Side-chain swaps in a nanobody against a Campylobacterota transporter

The target was a transporter from Campylobacterota, possibly a single domain of it: MKISARNQIKATVASMTTGMVNERLALLTSKGAKLSSVITSESAKEMSLKEGDTVTALFKATHVMLSTAHIDGISARNQLEGTIENVVKGMVSTEITLVTEGGEQIVSIITNEAAEELGLESGQKAVAIIKSSDIMVAK

The starting nanobody, numbered sequentially along its chain, was: QVQLVETGGGLVQPGGSLRLSCTASGFTFSFSGMTWYRQAPGKQRELVAVIAADGDYTNYTDSVRGRFTISRDNTKNMVYLQMNSLKPEDTAVYYCNVAGSDSWGQGTQVTVSS

Every structure and binding outcome described here was computed, and none was measured.

1. The first swap, S32Y, replaced a serine in the nanobody's CDR1 loop that only grazed target Ser30. Predicted binding was essentially unchanged, so the starting design remained the current lead. Tyr32 rested against target Ser30 and Lys31 and hydrogen-bonded to the lysine. However, binder Phe31 lost its backbone hydrogen bond with target Gly32 and its contact with Glu101, so gains and losses may have cancelled.

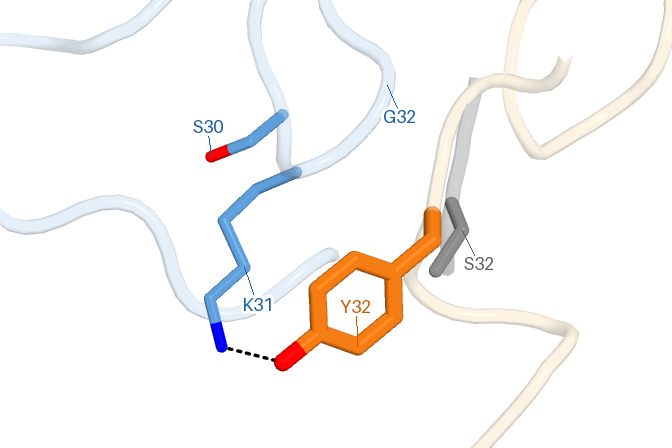
S32Y beside target Ser30, Lys31 and Gly32, with the old side chain gray, the new one orange and target residues blue. Throughout, dashed lines are the polar contacts of just the one model drawn; the discussion ignores those that don't recur across predictions.

2. S32L put leucine in place of the same serine, next to target Ser30. Predicted binding improved, and this became the current lead. Leu32 packed against target Lys31, while target Ser30 gained a backbone hydrogen bond with binder Gly33 and a contact with binder Val98. These gains probably outweighed binder Phe31's lost contacts with target Gly32 and Gly102.

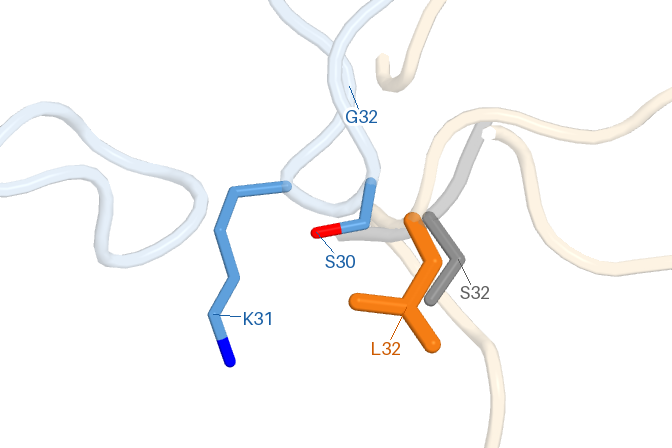
S32L beside target Ser30, Lys31 and Gly32.

3. A52E changed a CDR2 alanine that lightly touched target Leu28 and Gly32. Predicted binding was much weaker, and the nanobody could not be placed reliably. A long, charged side chain probably fitted poorly in the small space beside a hydrophobic leucine.

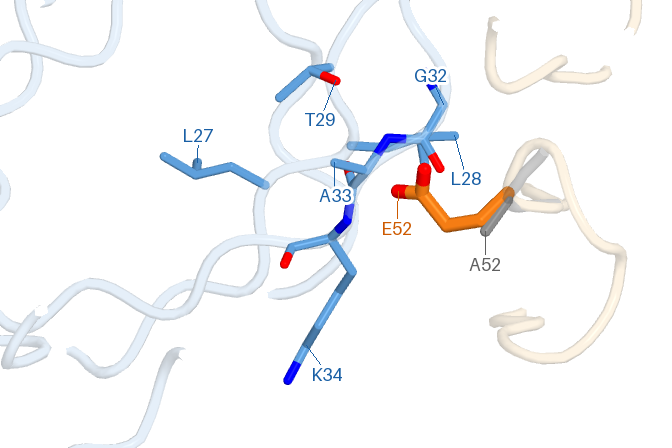
A52E laid onto the current lead's pose, near target Leu28, Gly32 and Lys34.

4. A52N tried a shorter, neutral replacement for that alanine at the edge of target Leu28 and Gly32. This also greatly reduced predicted binding, leaving no dependable pose. Charge alone therefore seemed an unlikely explanation, and added size or polarity a more likely one.

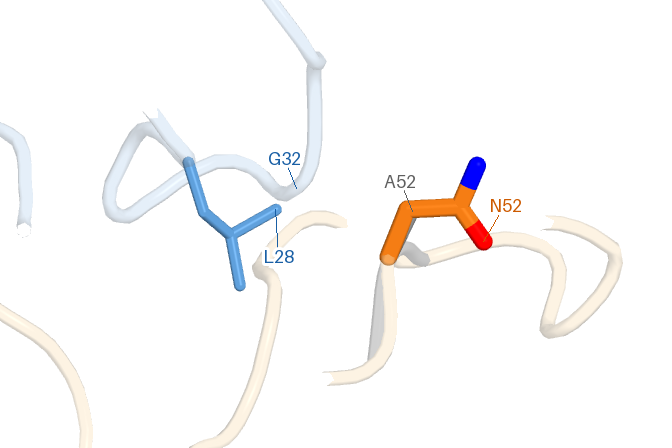
A52N overlaid on the current lead's pose, with target Leu28 and Gly32.

5. F31H exchanged the CDR1 phenylalanine that lay against target Glu101. Predicted binding stayed about the same, and the swap was not kept. His31 leaned on target Gly102 instead, suggesting that this loop could accept either a hydrophobic or a polar ring.

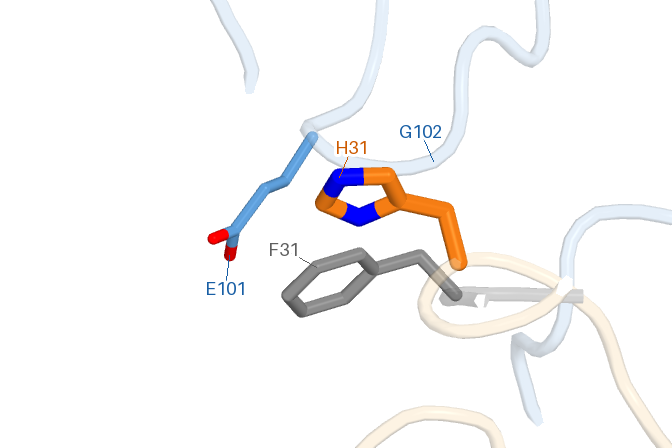
F31H next to target Glu101 and Gly102.

6. N59L replaced the CDR2 asparagine that hydrogen-bonded to the backbone of target Ala14. Predicted binding was sharply reduced, and no convincing complex emerged. Leucine is similar in size but its side chain cannot form hydrogen bonds, so the position probably needed a polar group.

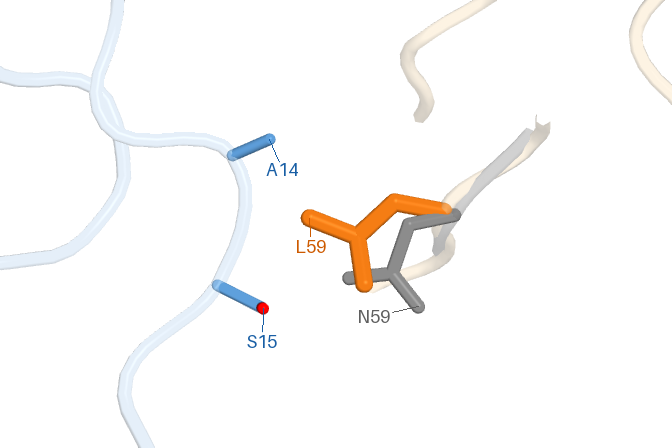
N59L placed on the current lead's pose, beside target Ala14 and Ser15.

7. In CDR3, D102G removed an aspartate side chain that hydrogen-bonded to target Thr54. The result was far weaker predicted binding, with the nanobody's position uncertain. Losing the bond may have been responsible, though glycine could also have made the loop too flexible.

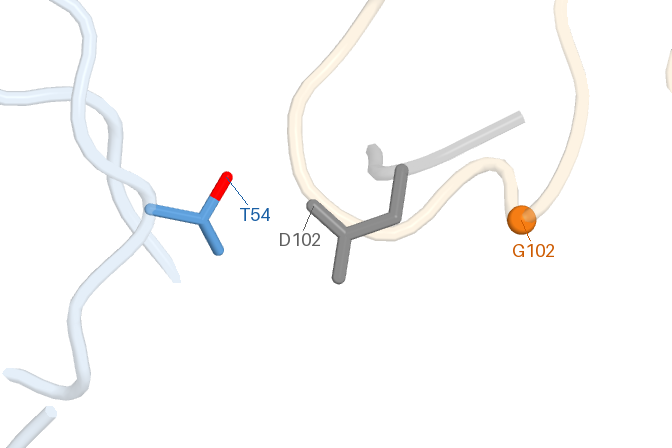
D102G laid onto the current lead's pose, with target Thr54.

8. A99Y put tyrosine where a CDR3 alanine sat against target Leu28. Predicted binding was greatly reduced, and no reliable pose was found. Alanine's methyl group suited close hydrophobic packing, and there was probably no room for an aromatic ring.

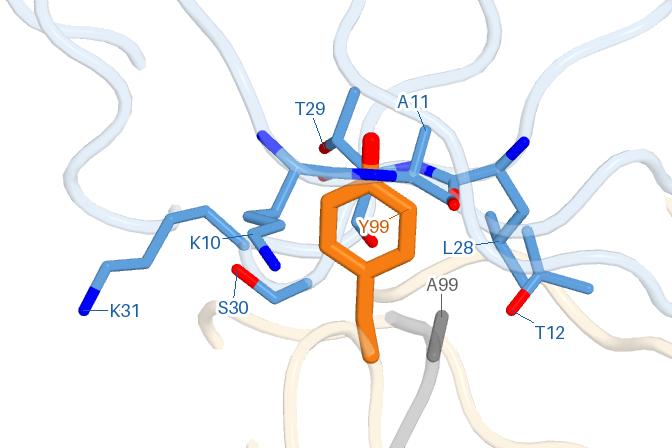
A99Y overlaid on the current lead's pose, near target Thr12, Leu28 and Ser30.

9. N59D returned to the asparagine bonded to target Ala14's backbone. Predicted binding was stronger, so the current lead now carried S32L and N59D. Asp59 hydrogen-bonded to target Ser15 instead. Aspartate keeps asparagine's shape and is a good hydrogen-bond acceptor, which plausibly suited the serine and offered what leucine could not.

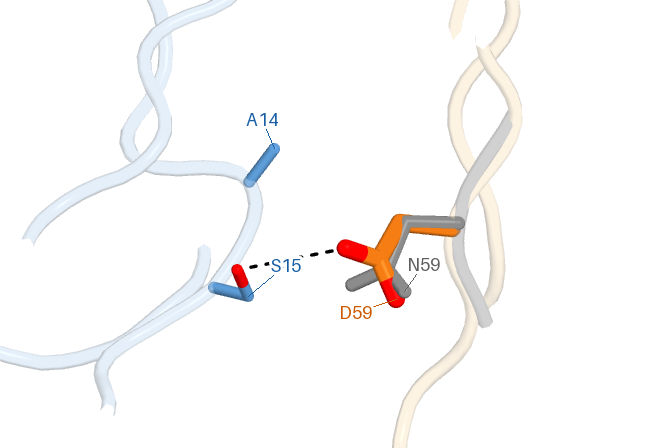
N59D beside target Ala14 and Ser15.

10. A53T altered a CDR2 alanine that nestled against target Gly32 and shared a backbone hydrogen bond with it. Predicted binding became much weaker, with no trustworthy placement. Threonine branches close to the backbone and may have made this close approach harder, at least in this version of the nanobody.

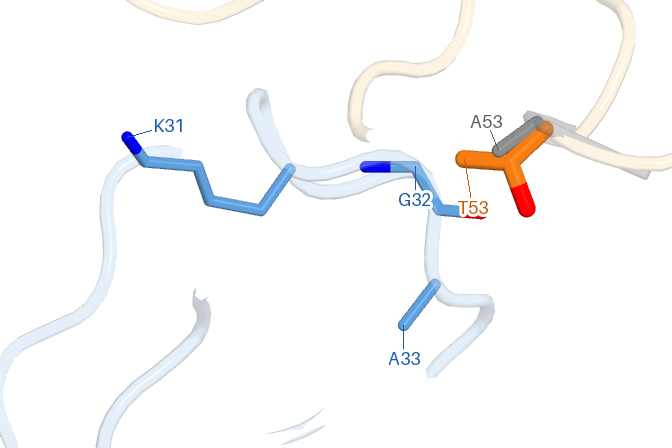
A53T placed on the current lead's pose, by target Lys31, Gly32 and Ala33.

11. F31H, L32S and M34L came together in CDR1. Phe31 had packed against target Glu101 and Gly102, Leu32 had met target Lys31, and Met34 had just brushed target Leu28. Predicted binding improved, and all three entered the current lead. His31 kept both contacts, the restored Ser32 only skimmed the target, and Leu34 remained marginal. These contacts did not explain the gain. Although F31H alone had been neutral and L32S undid an earlier improvement, M34L was never tried alone, so no single swap could be credited.

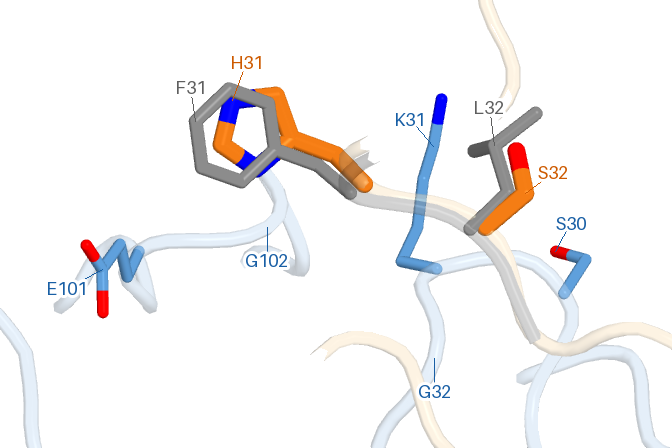
F31H and L32S with target Ser30, Lys31, Gly32, Glu101 and Gly102.

12. This trial combined L34I, V50T and A53T. Leu34 had grazed target Leu28, Val50 had packed against target Ala14 and Leu28, and Ala53 had paired with target Gly32. Predicted binding was reduced, and the current lead stood. All three positions kept their contacts, so threonine at 53 could evidently be accommodated here. Binder Thr35 gained a contact with target Thr12, but binder Asp54 came close to target Glu101. Repulsion between these negative charges, or polar Thr50 on a hydrophobic patch, may have contributed.

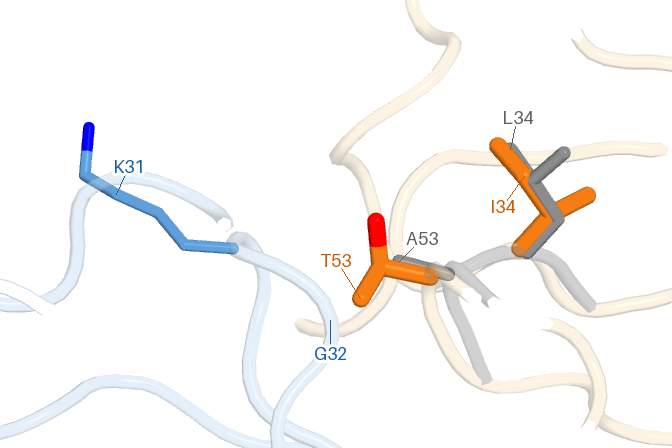
A53T and L34I, with target Lys31 and Gly32.

13. V98Q lengthened a CDR3 residue that scarcely reached target Ser30. Predicted binding was effectively unchanged, and valine stayed. Gln98 packed against that serine and hydrogen-bonded to its backbone, but the new bond may only have repaid the cost of taking a flexible, polar side chain out of water.

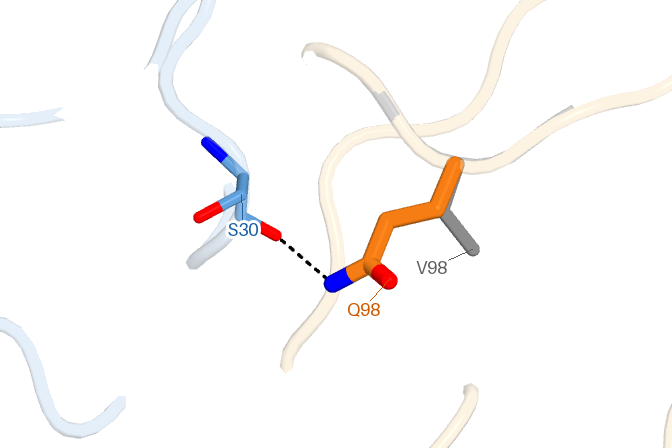
V98Q next to target Ser30.

14. G33L added a side chain to the CDR1 glycine whose backbone hydrogen-bonded to that of target Ser30. Predicted binding was far weaker, and the complex had no well-defined arrangement. Glycine probably let the two backbones approach more closely than leucine could.

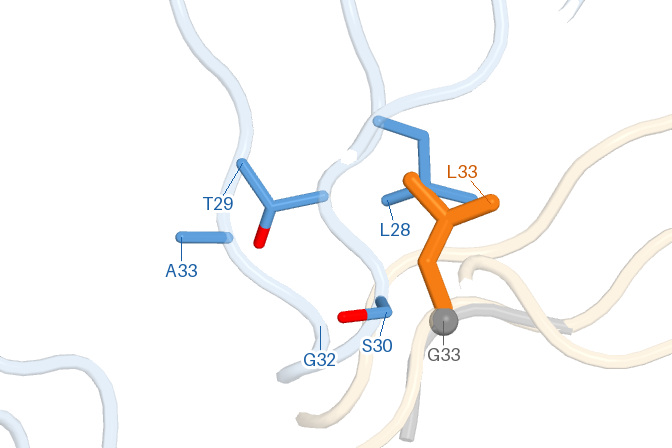
G33L laid onto the current lead's pose, near target Leu28, Ser30 and Gly32.

15. A52Y revisited the alanine in slight contact with target Leu28 and Gly32. It reduced predicted binding by a large margin. Tyr52 packed against target Leu28, Ala33 and Lys34, but binder Leu47, Tyr57 and Asp59 lost their respective contacts with target Glu51, Ala14 and Ser15. The ring probably displaced the neighbouring surface, consistent with a size limit that also excluded glutamate and asparagine.

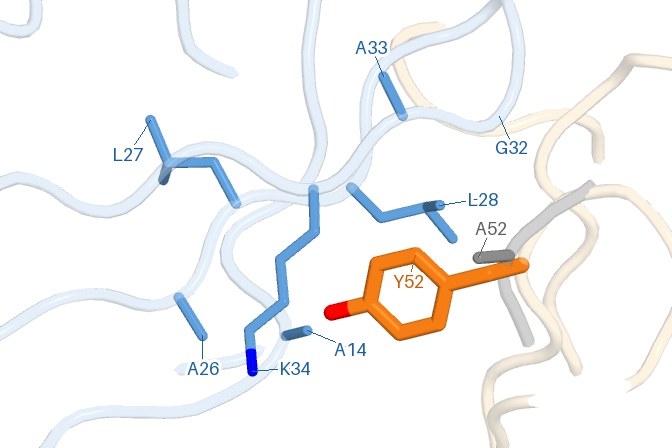
A52Y among target residues including Ala14, Leu28, Ala33 and Lys34.

16. G33S gave a small side chain to the glycine paired with target Ser30. Predicted binding was weaker, though less severely than with leucine. Ser33 touched target Leu28 instead of bonding to Ser30. Target Gly32 switched its backbone bond from binder Ala53 to His31, and binder Tyr57 left target Ala14. Even a small addition here seemed enough to shift the fit.

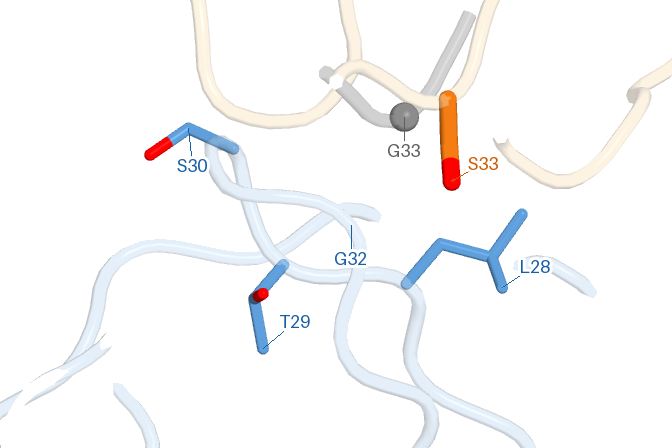
G33S with target Leu28, Thr29, Ser30 and Gly32.

17. G100R replaced the CDR3 glycine whose backbone hydrogen-bonded to target Thr12. Much weaker predicted binding followed, without a credible pose. Arginine may have crowded the target's strand or disfavoured a loop shape that glycine allowed.

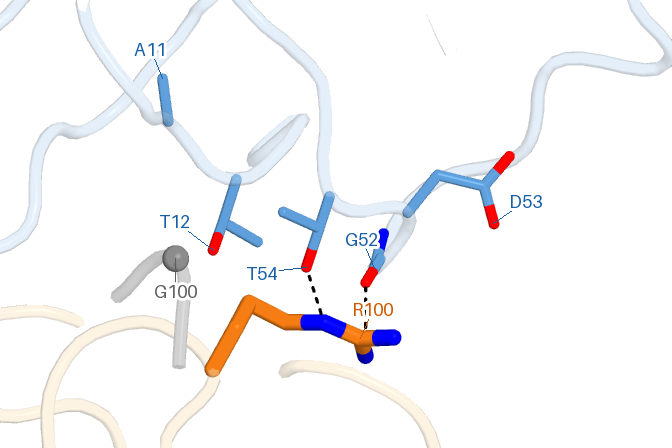
G100R near target Ala11, Thr12, Gly52, Asp53 and Thr54.

18. H31Q, I51Y and A52M were made together. His31 had rested on target Glu101 and Gly102, while Ile51 and Ala52 had lightly touched target Leu28, the alanine also brushing Gly32. Predicted binding was greatly reduced, and the pose was unresolved. Enlarging position 52 was a plausible cause given the earlier trials, but the three effects could not be separated.

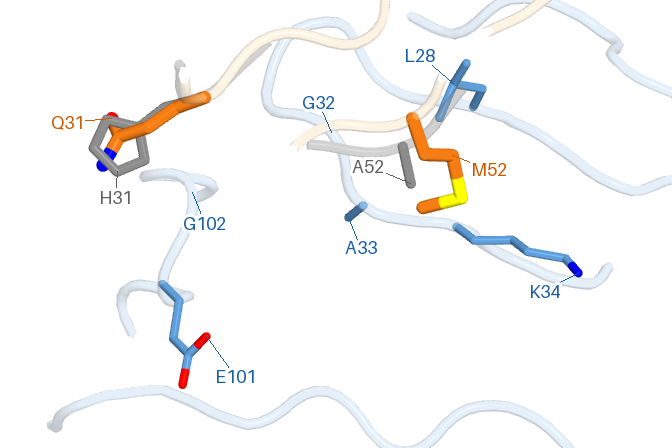
H31Q and A52M near target Leu28, Gly32, Glu101 and Gly102.

The best design came from trial 11. It differed from the start by F31H, M34L and N59D, with position 32 back at serine, and its predicted binding was much stronger, with a confidently modelled interface.

Its sequence was: QVQLVETGGGLVQPGGSLRLSCTASGFTFSHSGLTWYRQAPGKQRELVAVIAADGDYTDYTDSVRGRFTISRDNTKNMVYLQMNSLKPEDTAVYYCNVAGSDSWGQGTQVTVSS

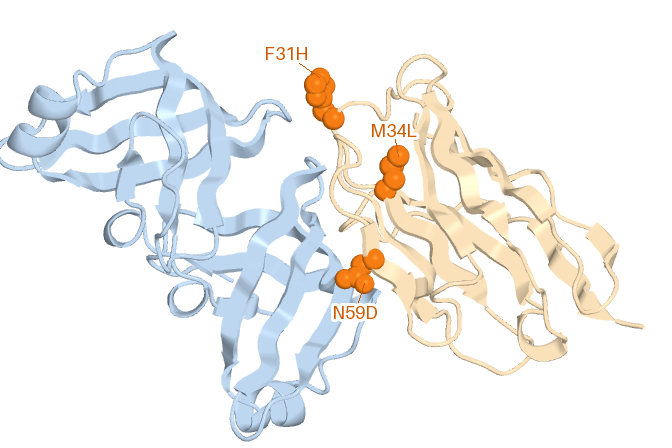
The whole final complex, with the target pale blue, the binder pale orange and side chains that differ from the start as orange spheres.

Overall, the predictions favored a binder that brought its backbone close to this target through small residues. Binder Gly33, Ala53 and Gly100 made backbone hydrogen bonds to target Ser30, Gly32 and Thr12, respectively, while binder Ala52 and Ala99 lay by target Leu28. Hydrophobic and aromatic side chains completed the surface: binder Val50 covered target Ala14 and Leu28, binder Tyr57 met target Ala14 and Lys34, and framework Tyr37 and Leu47 lay against target Gly52. Of these four, only Val50 was swapped, and never alone.

The predictions also favored hydrogen-bonding side chains at binder positions 59 and 102, with aspartate the best tried at each, although Asp102's bond was not among the final design's main contacts. Either phenylalanine or histidine served at 31, and positions 32 and 98 tolerated change. The predictions disfavored enlarging positions 33, 52, 53, 99 or 100, putting leucine at 59, or removing the side chain at 102. New local contacts brought no dependable gain in predicted binding, particularly when they displaced contacts elsewhere.